# Fitting a minibinder to a strand edge and its neighbouring helices

An exposed β-strand offers backbone hydrogen bonds, but a binder that claims them must also accommodate the greasy, aromatic and charged side chains nearby. That is the problem at this site on an Asp23/Gls24 family envelope stress response protein from Atribacterota.

Target sequence: MKGCEVLLEEGKVTYSFRVLQKLIECLLQSIPGVESLEKNREESIRLDARGDLLSVNLFLILTLERRVPETAWEIQKRVKEKIEKETALRVDHINIYVQGFATGHLSSFSLQGVLKT

Starting 93-residue minibinder: QNINVYLSSETRKEMKEEMKEYYDSEDEDFDIDAIATLKDDELFIKLIVRFGNNKFVVLLEQDGKDLMKLPEEEIEKEMEDAIFEFFYMGYIQ

Here is the predicted structure of the unmutated complex.
Amino acid sequence: MKGCEVLLEEGKVTYSFRVLQKLIECLLQSIPGVESLEKNREESIRLDARGDLLSVNLFLILTLERRVPETAWEIQKRVKEKIEKETALRVDHINIYVQGFATGHLSSFSLQGVLKT
Amino acid sequence: QNINVYLSSETRKEMKEEMKEYYDSEDEDFDIDAIATLKDDELFIKLIVRFGNNKFVVLLEQDGKDLMKLPEEEIEKEMEDAIFEFFYMGYIQ
């Protein structure tokens, strides 16, 4: 079982990556602009830890209803806040790899139309 | 045939200014790289934005048939505009 350990005054605390991945997945469901993970929790939420320092790599499908920089900023902010508030870990970085976009709410205004005139 | 367009310094500067709206930092330097490639009637855009220790990466495929009909210098201009507009568009087609 992959995970990380943090030494505190009261003793050692262990955080399994499986638990951290579930925490992150649940949070992502509440963020506007996120459609889904690209594949599944294990493959799309990739964690690495050195001591109490956590690195997060996310492979996501976003929606087209929101600007990408806005969604990415909120993901990075909220994931960092959630992890650091609920664990003794610190977040080193959160990288986002947008693997695609959901097309469920298409409009008559297309990217090709935006490129015209 | 492949047509490749990289960000101009002017477009890069505009994108950095827009990024400050979302990331609460006026003096932080953003590293923004993008390439648009038109091949086989398809437009591909790769965008990488780095800020501090964080980054986001976007890969997009779009239909490029109408672009292929334009004169070459107009094609490259439209491809550069697409990088900027894609960066800020909240929807496509």

Each design adds mutations to the current lead, the best binder so far. Every structure here, like every gain, loss or unchanged result, is a computational estimate rather than a measurement.

## 1. Two helices and a loop

What happens with p.Tyr22Leu, p.Asn53Met and p.Asp66Tyr? Binder Tyr22 contacts target Arg67, Pro69, Glu70 and Trp73, Asn53 hydrogen-bonds to target Asp92, and Asp66 grazes target Gln112.

The trio is predicted to weaken binding greatly and is dropped. No reliable bound arrangement emerges, so blaming lost hydrogen bonds is only a guess.

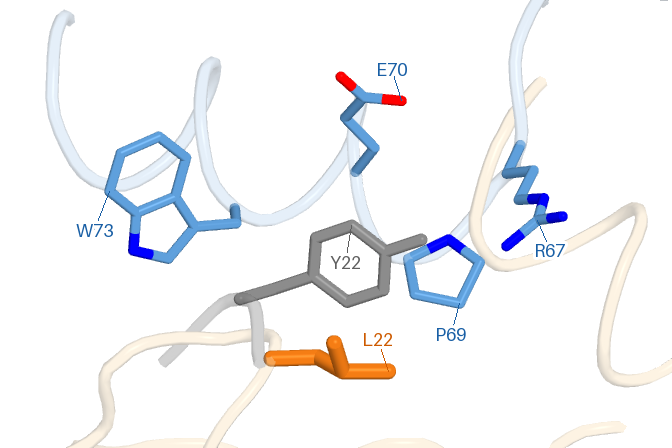
Binder p.Tyr22Leu overlaid on the earlier pose, with the old side chain gray, the new orange, and target Arg67, Pro69, Glu70 and Trp73 blue. Each close-up shows one of several predicted models, with close polar atoms joined by dashes; the text follows the consensus of the predictions, so the two can differ.

## 2. The pairing strand

Binder strand 4 pairs with the target's strand, and its Phe56 rests against target Val68, Pro69, Ala72 and Ile96. How does p.Phe56Ile fare?

It is predicted to strengthen binding and becomes the current lead. Of those partners, Ile56 keeps only Ala72, but binder Leu59 gains a backbone hydrogen bond with target Val98. A smaller, β-branched residue may let the strands pair further along.

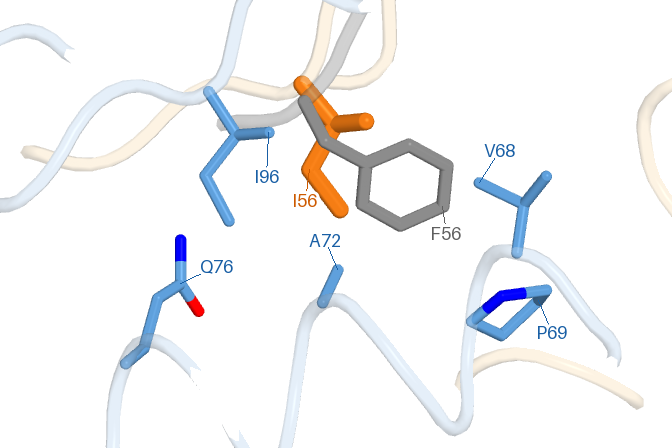
Binder p.Phe56Ile among target Val68, Pro69, Ala72, Gln76 and Ile96.

## 3. A hydroxyl at position 56

What does p.Ile56Thr do where the binder touches target Ala72?

Predicted binding is about the same, so isoleucine stays. In a shifted pose, threonine contacts target Ala72 and Ile96 and hydrogen-bonds to target Gln76. Compact, branched shape may matter more here than polarity.

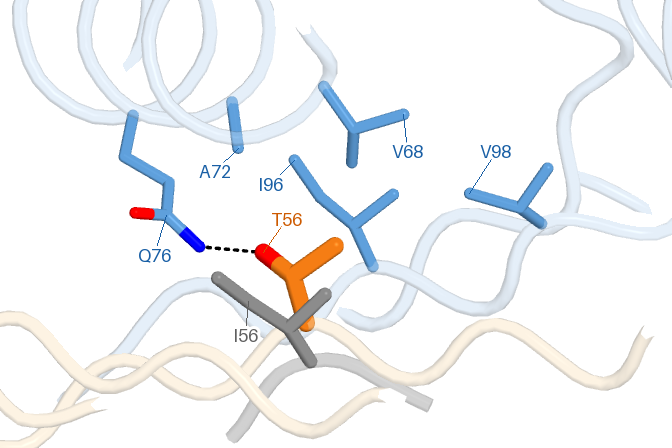
Binder p.Ile56Thr with target Ala72, Gln76 and Ile96.

## 4. Strands 3 and 4

Binder Phe51 grazes target Gln76, while Asn54 hydrogen-bonds to the backbone of target Ile94. What follows from p.Phe51Tyr with p.Asn54Thr?

The prediction hardly moves, and neither is kept. Tyr51 hydrogen-bonds to target Gln76, but Thr54 loses asparagine's bond, so the changes may cancel.

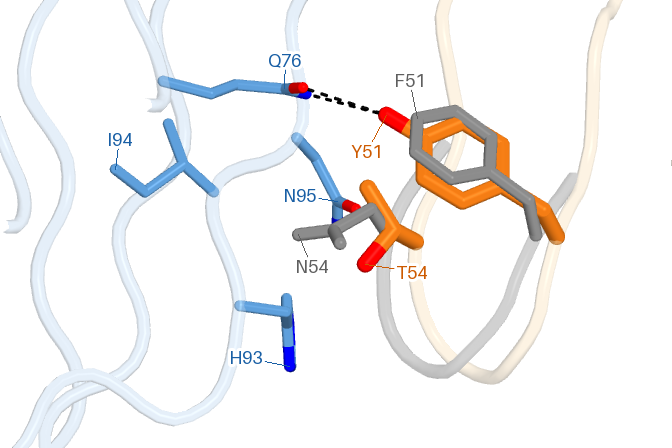
Binder p.Asn54Thr and p.Phe51Tyr beside target Gln76, His93, Ile94 and Asn95.

## 5. Two amides

How do p.Tyr22Gln and p.Leu59Asn perform? Tyr22, in helix 1, lies against target Pro69, Glu70 and Trp73, and Leu59 pairs its backbone with target Val98.

Together they are predicted to strengthen binding, and both enter the current lead. Gln22 still packs against the same residues, while Asn59 keeps the pairing and adds a hydrogen bond to target Gln99. That bond may explain the gain, though neither mutation is tested alone.

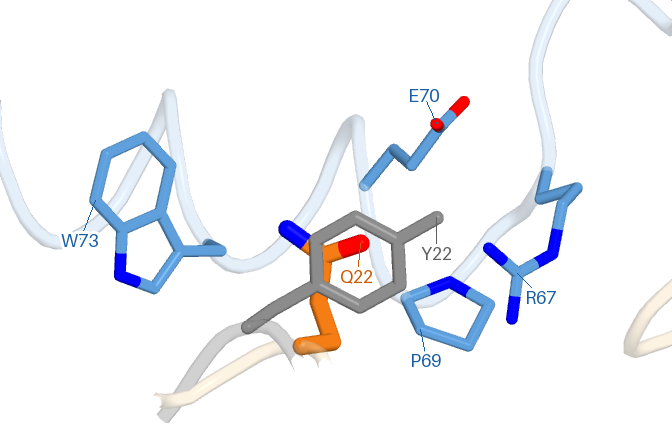
Binder p.Tyr22Gln facing target Arg67, Pro69, Glu70 and Trp73.

## 6. Along helix 3

Binder Glu78 brushes target Val114, and Phe86 leans on target Ser110. What about p.Glu78Gln with p.Phe86Leu?

This pair is predicted to weaken binding and is set aside. Gln78 hydrogen-bonds to the backbone of target Ser110, and Leu86 meets target Phe101 and Leu106. However, the pose shifts and binder Gln22 leaves target Pro69 and Trp73, which may outweigh those gains.

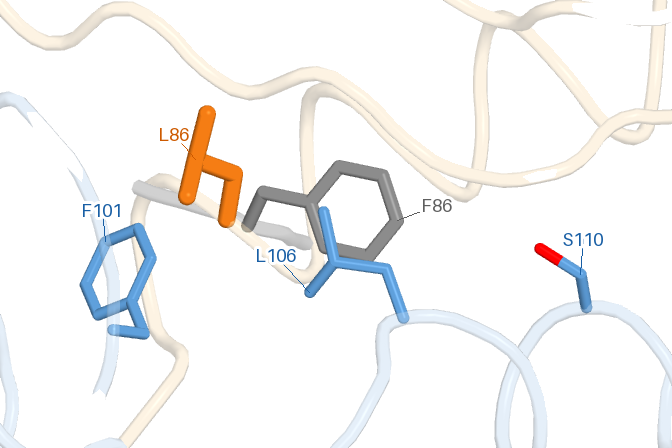
Binder p.Phe86Leu near target Phe101, Leu106 and Ser110.

## 7. A ring at position 85

What does p.Glu85Tyr do to a helix 3 position that only skims target Ser110?

It leaves predicted binding essentially unchanged and is not adopted. The ring reaches target Val114 and Leu115, but this extra packing apparently adds little.

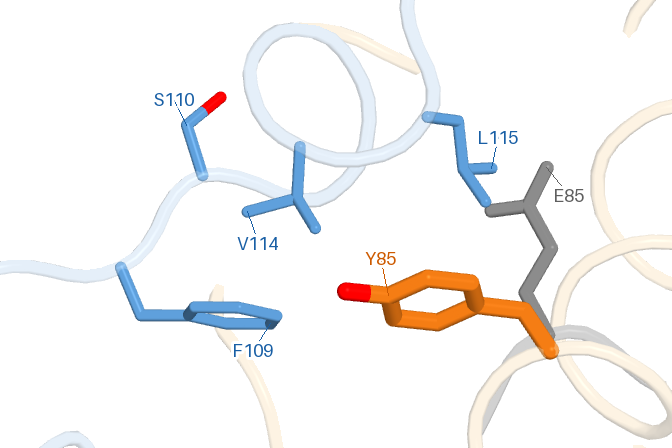
Binder p.Glu85Tyr with target Phe109, Ser110, Val114 and Leu115.

## 8. Outside the contact surface

Do p.Tyr6Lys in strand 1, p.Phe30Tyr in a loop and p.Ala82Lys in helix 3 matter? None of the original residues consistently touches the target.

They are predicted to weaken binding, so the current lead stands. The replacements make no lasting contact either, leaving the result unexplained.

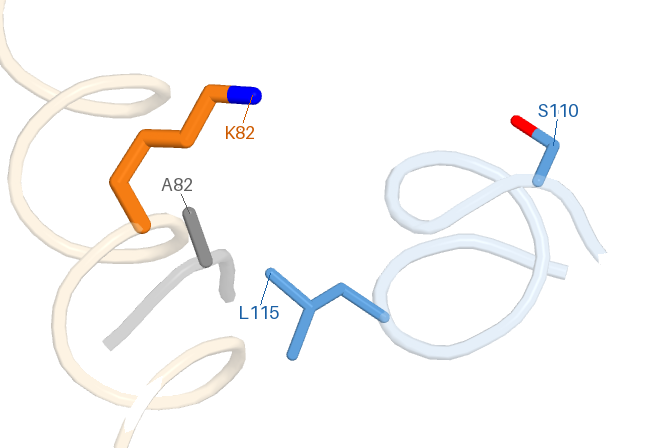
Binder p.Ala82Lys with target Ser110 and Leu115.

## 9. Lysine and glycine in helix 3

Binder Ala82 has no regular partner, and Met89 lightly touches target Leu64 and Arg67. What comes of p.Ala82Lys with p.Met89Gly?

Modelled binding holds level, and neither is retained. Lys82 grazes target Leu111, Gly89 has no stable contact, and binder Tyr91 loses its backbone bond to target Leu64. The methionine seems to contribute little.

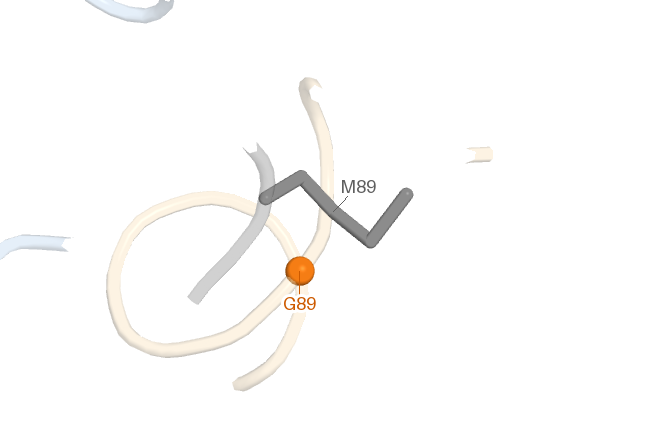
Binder p.Met89Gly, with no target residue close enough to draw.

## 10. Helices 1 and 3

How do p.Met15Phe, p.Glu85Tyr and p.Phe86Leu combine? Binder Met15 lacks a steady partner, while Glu85 skims target Ser110 and Phe86 rests on it.

A large weakening of binding is predicted, and the design is discarded. Phe15 brushes target Pro69, and Tyr85 and Leu86 find hydrophobic partners including target Phe109. The pose shifts, however, taking binder Gln22 off target Pro69, Glu70 and Trp73, plausibly a costly trade.

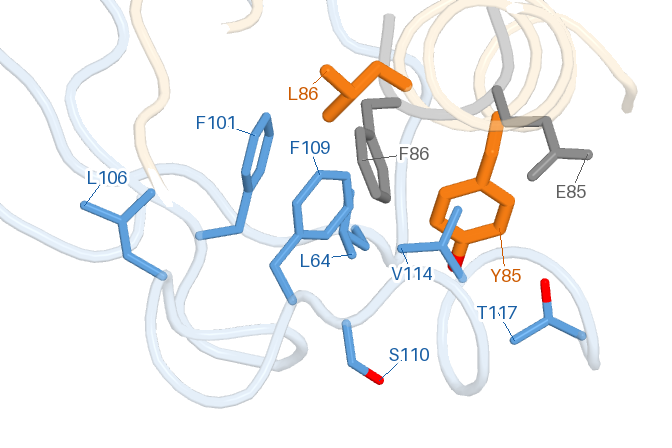
Binder p.Phe86Leu and p.Glu85Tyr among target Leu64, Phe101, Phe109 and Val114.

## 11. Three changes in helix 3

What about p.Ala82Lys, p.Phe86Leu and p.Tyr88Phe? Binder Ala82 makes no lasting contact, Phe86 meets target Ser110, and Tyr88 sits against target Pro69.

The combination is predicted to strengthen binding, and all three join the current lead. Lys82 grazes target Leu115, Leu86 packs against target Phe101, and Phe88 stays on Pro69. Binder Tyr23 also gains target Pro69 and Ala72. Better hydrophobic matching may help, but Lys82 and Leu86 both appear in losing designs, so context seems important.

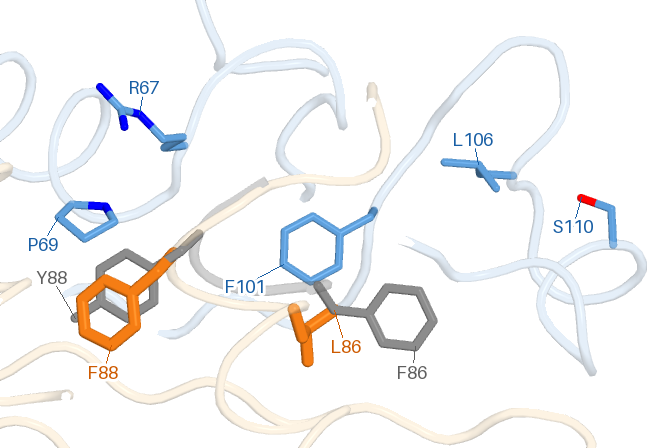
Binder p.Phe86Leu and p.Tyr88Phe with target Pro69, Phe101 and Ser110.

## 12. Two glutamates

Neither Glu78 nor Glu85 of the binder now holds a target contact. What is the effect of p.Glu78Gln with p.Glu85Tyr?

Removing both charges is predicted to weaken binding, so the glutamates stay. Neither replacement engages the target, and the contacts offer no explanation.

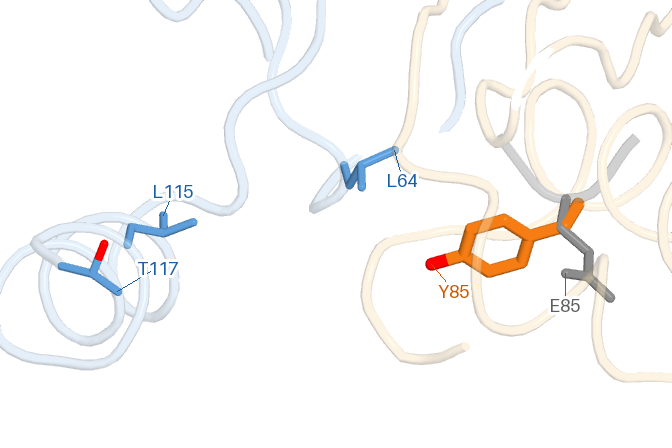
Binder p.Glu85Tyr with target Leu64, Leu115 and Thr117.

## 13. Small polar side chains

What happens with p.Tyr23Asp, p.Glu85Ser and p.Phe87Ser? Binder loop residue Tyr23 covers target Pro69, Ala72 and Trp73 and hydrogen-bonds to target Gln76. Phe87 packs against target Val68 and Pro69, sharing a backbone bond with the valine, while Glu85 has no steady partner.

The mutations are predicted to weaken binding sharply and are rejected. The pose shifts, Asp23 merely brushes target Trp73, and neither serine holds a contact. Stripping two rings from a hydrophobic patch is the likely cause, though their shares cannot be separated.

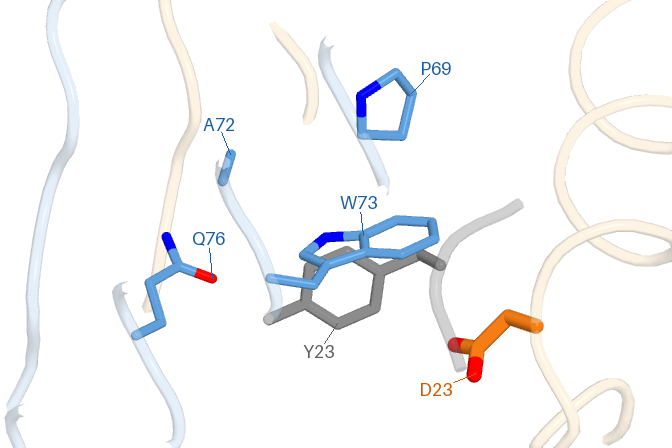
Binder p.Tyr23Asp facing target Pro69, Ala72, Trp73 and Gln76.

## 14. Glycine in a loop

Binder Asp24 lies against target Trp73 and hydrogen-bonds to it through its backbone, whereas Glu85 remains unengaged. How do p.Asp24Gly and p.Glu85Tyr fare?

Predicted binding weakens greatly, leaving the current lead in place. Neither new residue keeps a contact, and binder Gln22 and Tyr23 lose some packing. Glycine may loosen the loop, since Tyr85 alone is neutral in design 7, albeit on an earlier lead.

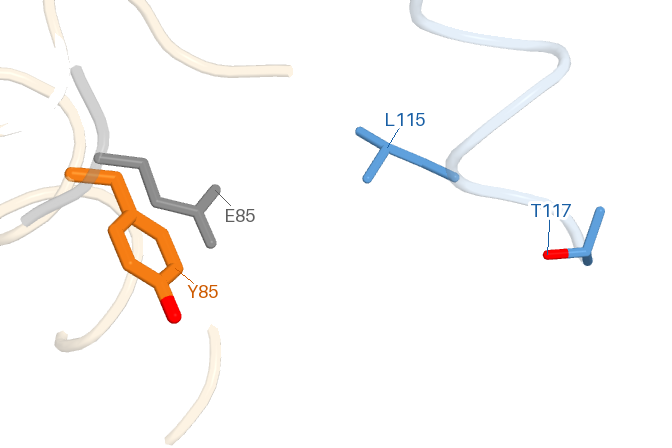
Binder p.Glu85Tyr with target Leu115 and Thr117.

## 15. A charge in helix 2

Does p.Met68Lys matter, given that binder Met68 has no consistent target contact?

No appreciable change in binding is predicted, and methionine stays. Lysine also makes no lasting contact, which probably explains the tolerance.

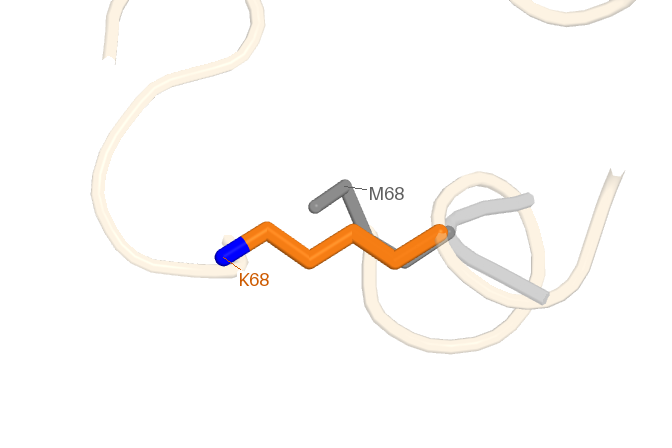
Binder p.Met68Lys, with no target residue near enough to show.

## 16. A strand and two helices

What do p.Val58Ile, p.Asp66Lys and p.Glu85Tyr bring? Binder Val58 nestles against target Val98 and Phe101, while Asp66 and Glu85 lack regular partners.

The set is predicted to weaken binding and is not kept. Ile58 retains valine's partners, Lys66 skims target Gln112, and Tyr85 meets target Leu111 and Val114. Isoleucine might crowd the paired strands, but the contacts identify no culprit.

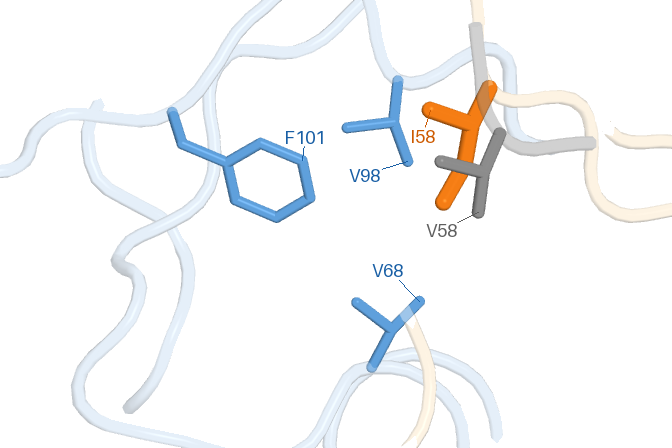
Binder p.Val58Ile beside target Val68, Val98 and Phe101.

## 17. Helices 2 and 3

How do p.Asp66Glu, p.Glu85Phe and p.Met89Gln perform? Of the original residues, only Met89 reaches the target, grazing its Arg67.

Binding is predicted to weaken, so none is adopted. Gln89 still grazes that arginine, and the other two remain unengaged. Binder Tyr23 loses its packing against target Pro69 and Ala72, suggesting an indirect cost.

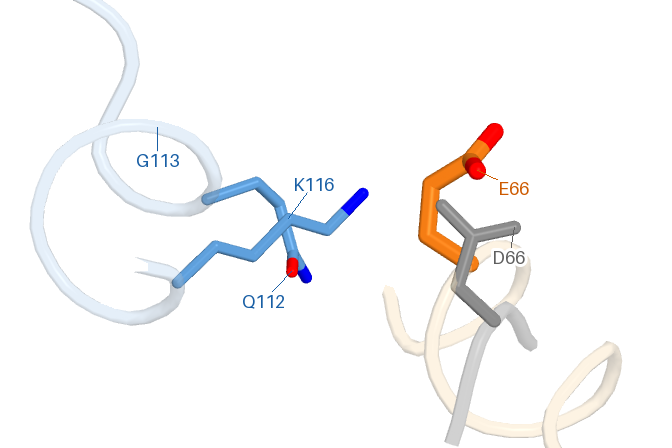
Binder p.Asp66Glu with target Gln112, Gly113 and Lys116.

## What this target wants

Design 11 is the overall best, predicted to bind far more strongly than the start, with a confidently modelled interface. It carries p.Tyr22Gln, p.Phe56Ile, p.Leu59Asn, p.Ala82Lys, p.Phe86Leu and p.Tyr88Phe.

Final sequence: QNINVYLSSETRKEMKEEMKEQYDSEDEDFDIDAIATLKDDELFIKLIVRFGNNKIVVNLEQDGKDLMKLPEEEIEKEMEDKIFELFFMGYIQ

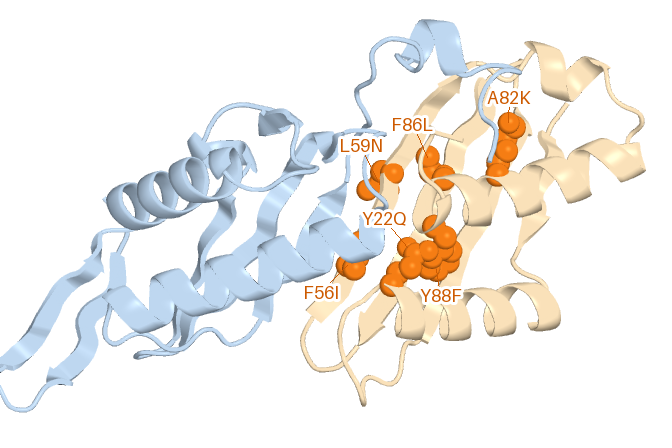
The final complex, with the target pale blue, the binder pale orange and side chains that differ from the start as orange spheres.

The predictions favor a binder strand, residues 54 to 59, hydrogen-bonded along target Ile94 to Gln99. It does best with a compact, β-branched residue at 56, valine at 58 and asparagine at 59, although only position 56 is tested in isolation.

On the target helix bearing Pro69, Ala72 and Trp73, they favor aromatic binder residues at 23, 87 and 88, alongside Gln22 and Asp24. Binder Leu86 suits target Phe101 when accompanied by Lys82 and Phe88.

They argue against phenylalanine at binder position 56 and, on the evidence of combined mutations, against small polar residues at 23 and 87 or glycine at 24. A ring at 85 brings no predicted benefit, and new contacts near the target's C-terminus do not appear to repay a looser hold on Pro69 and Trp73.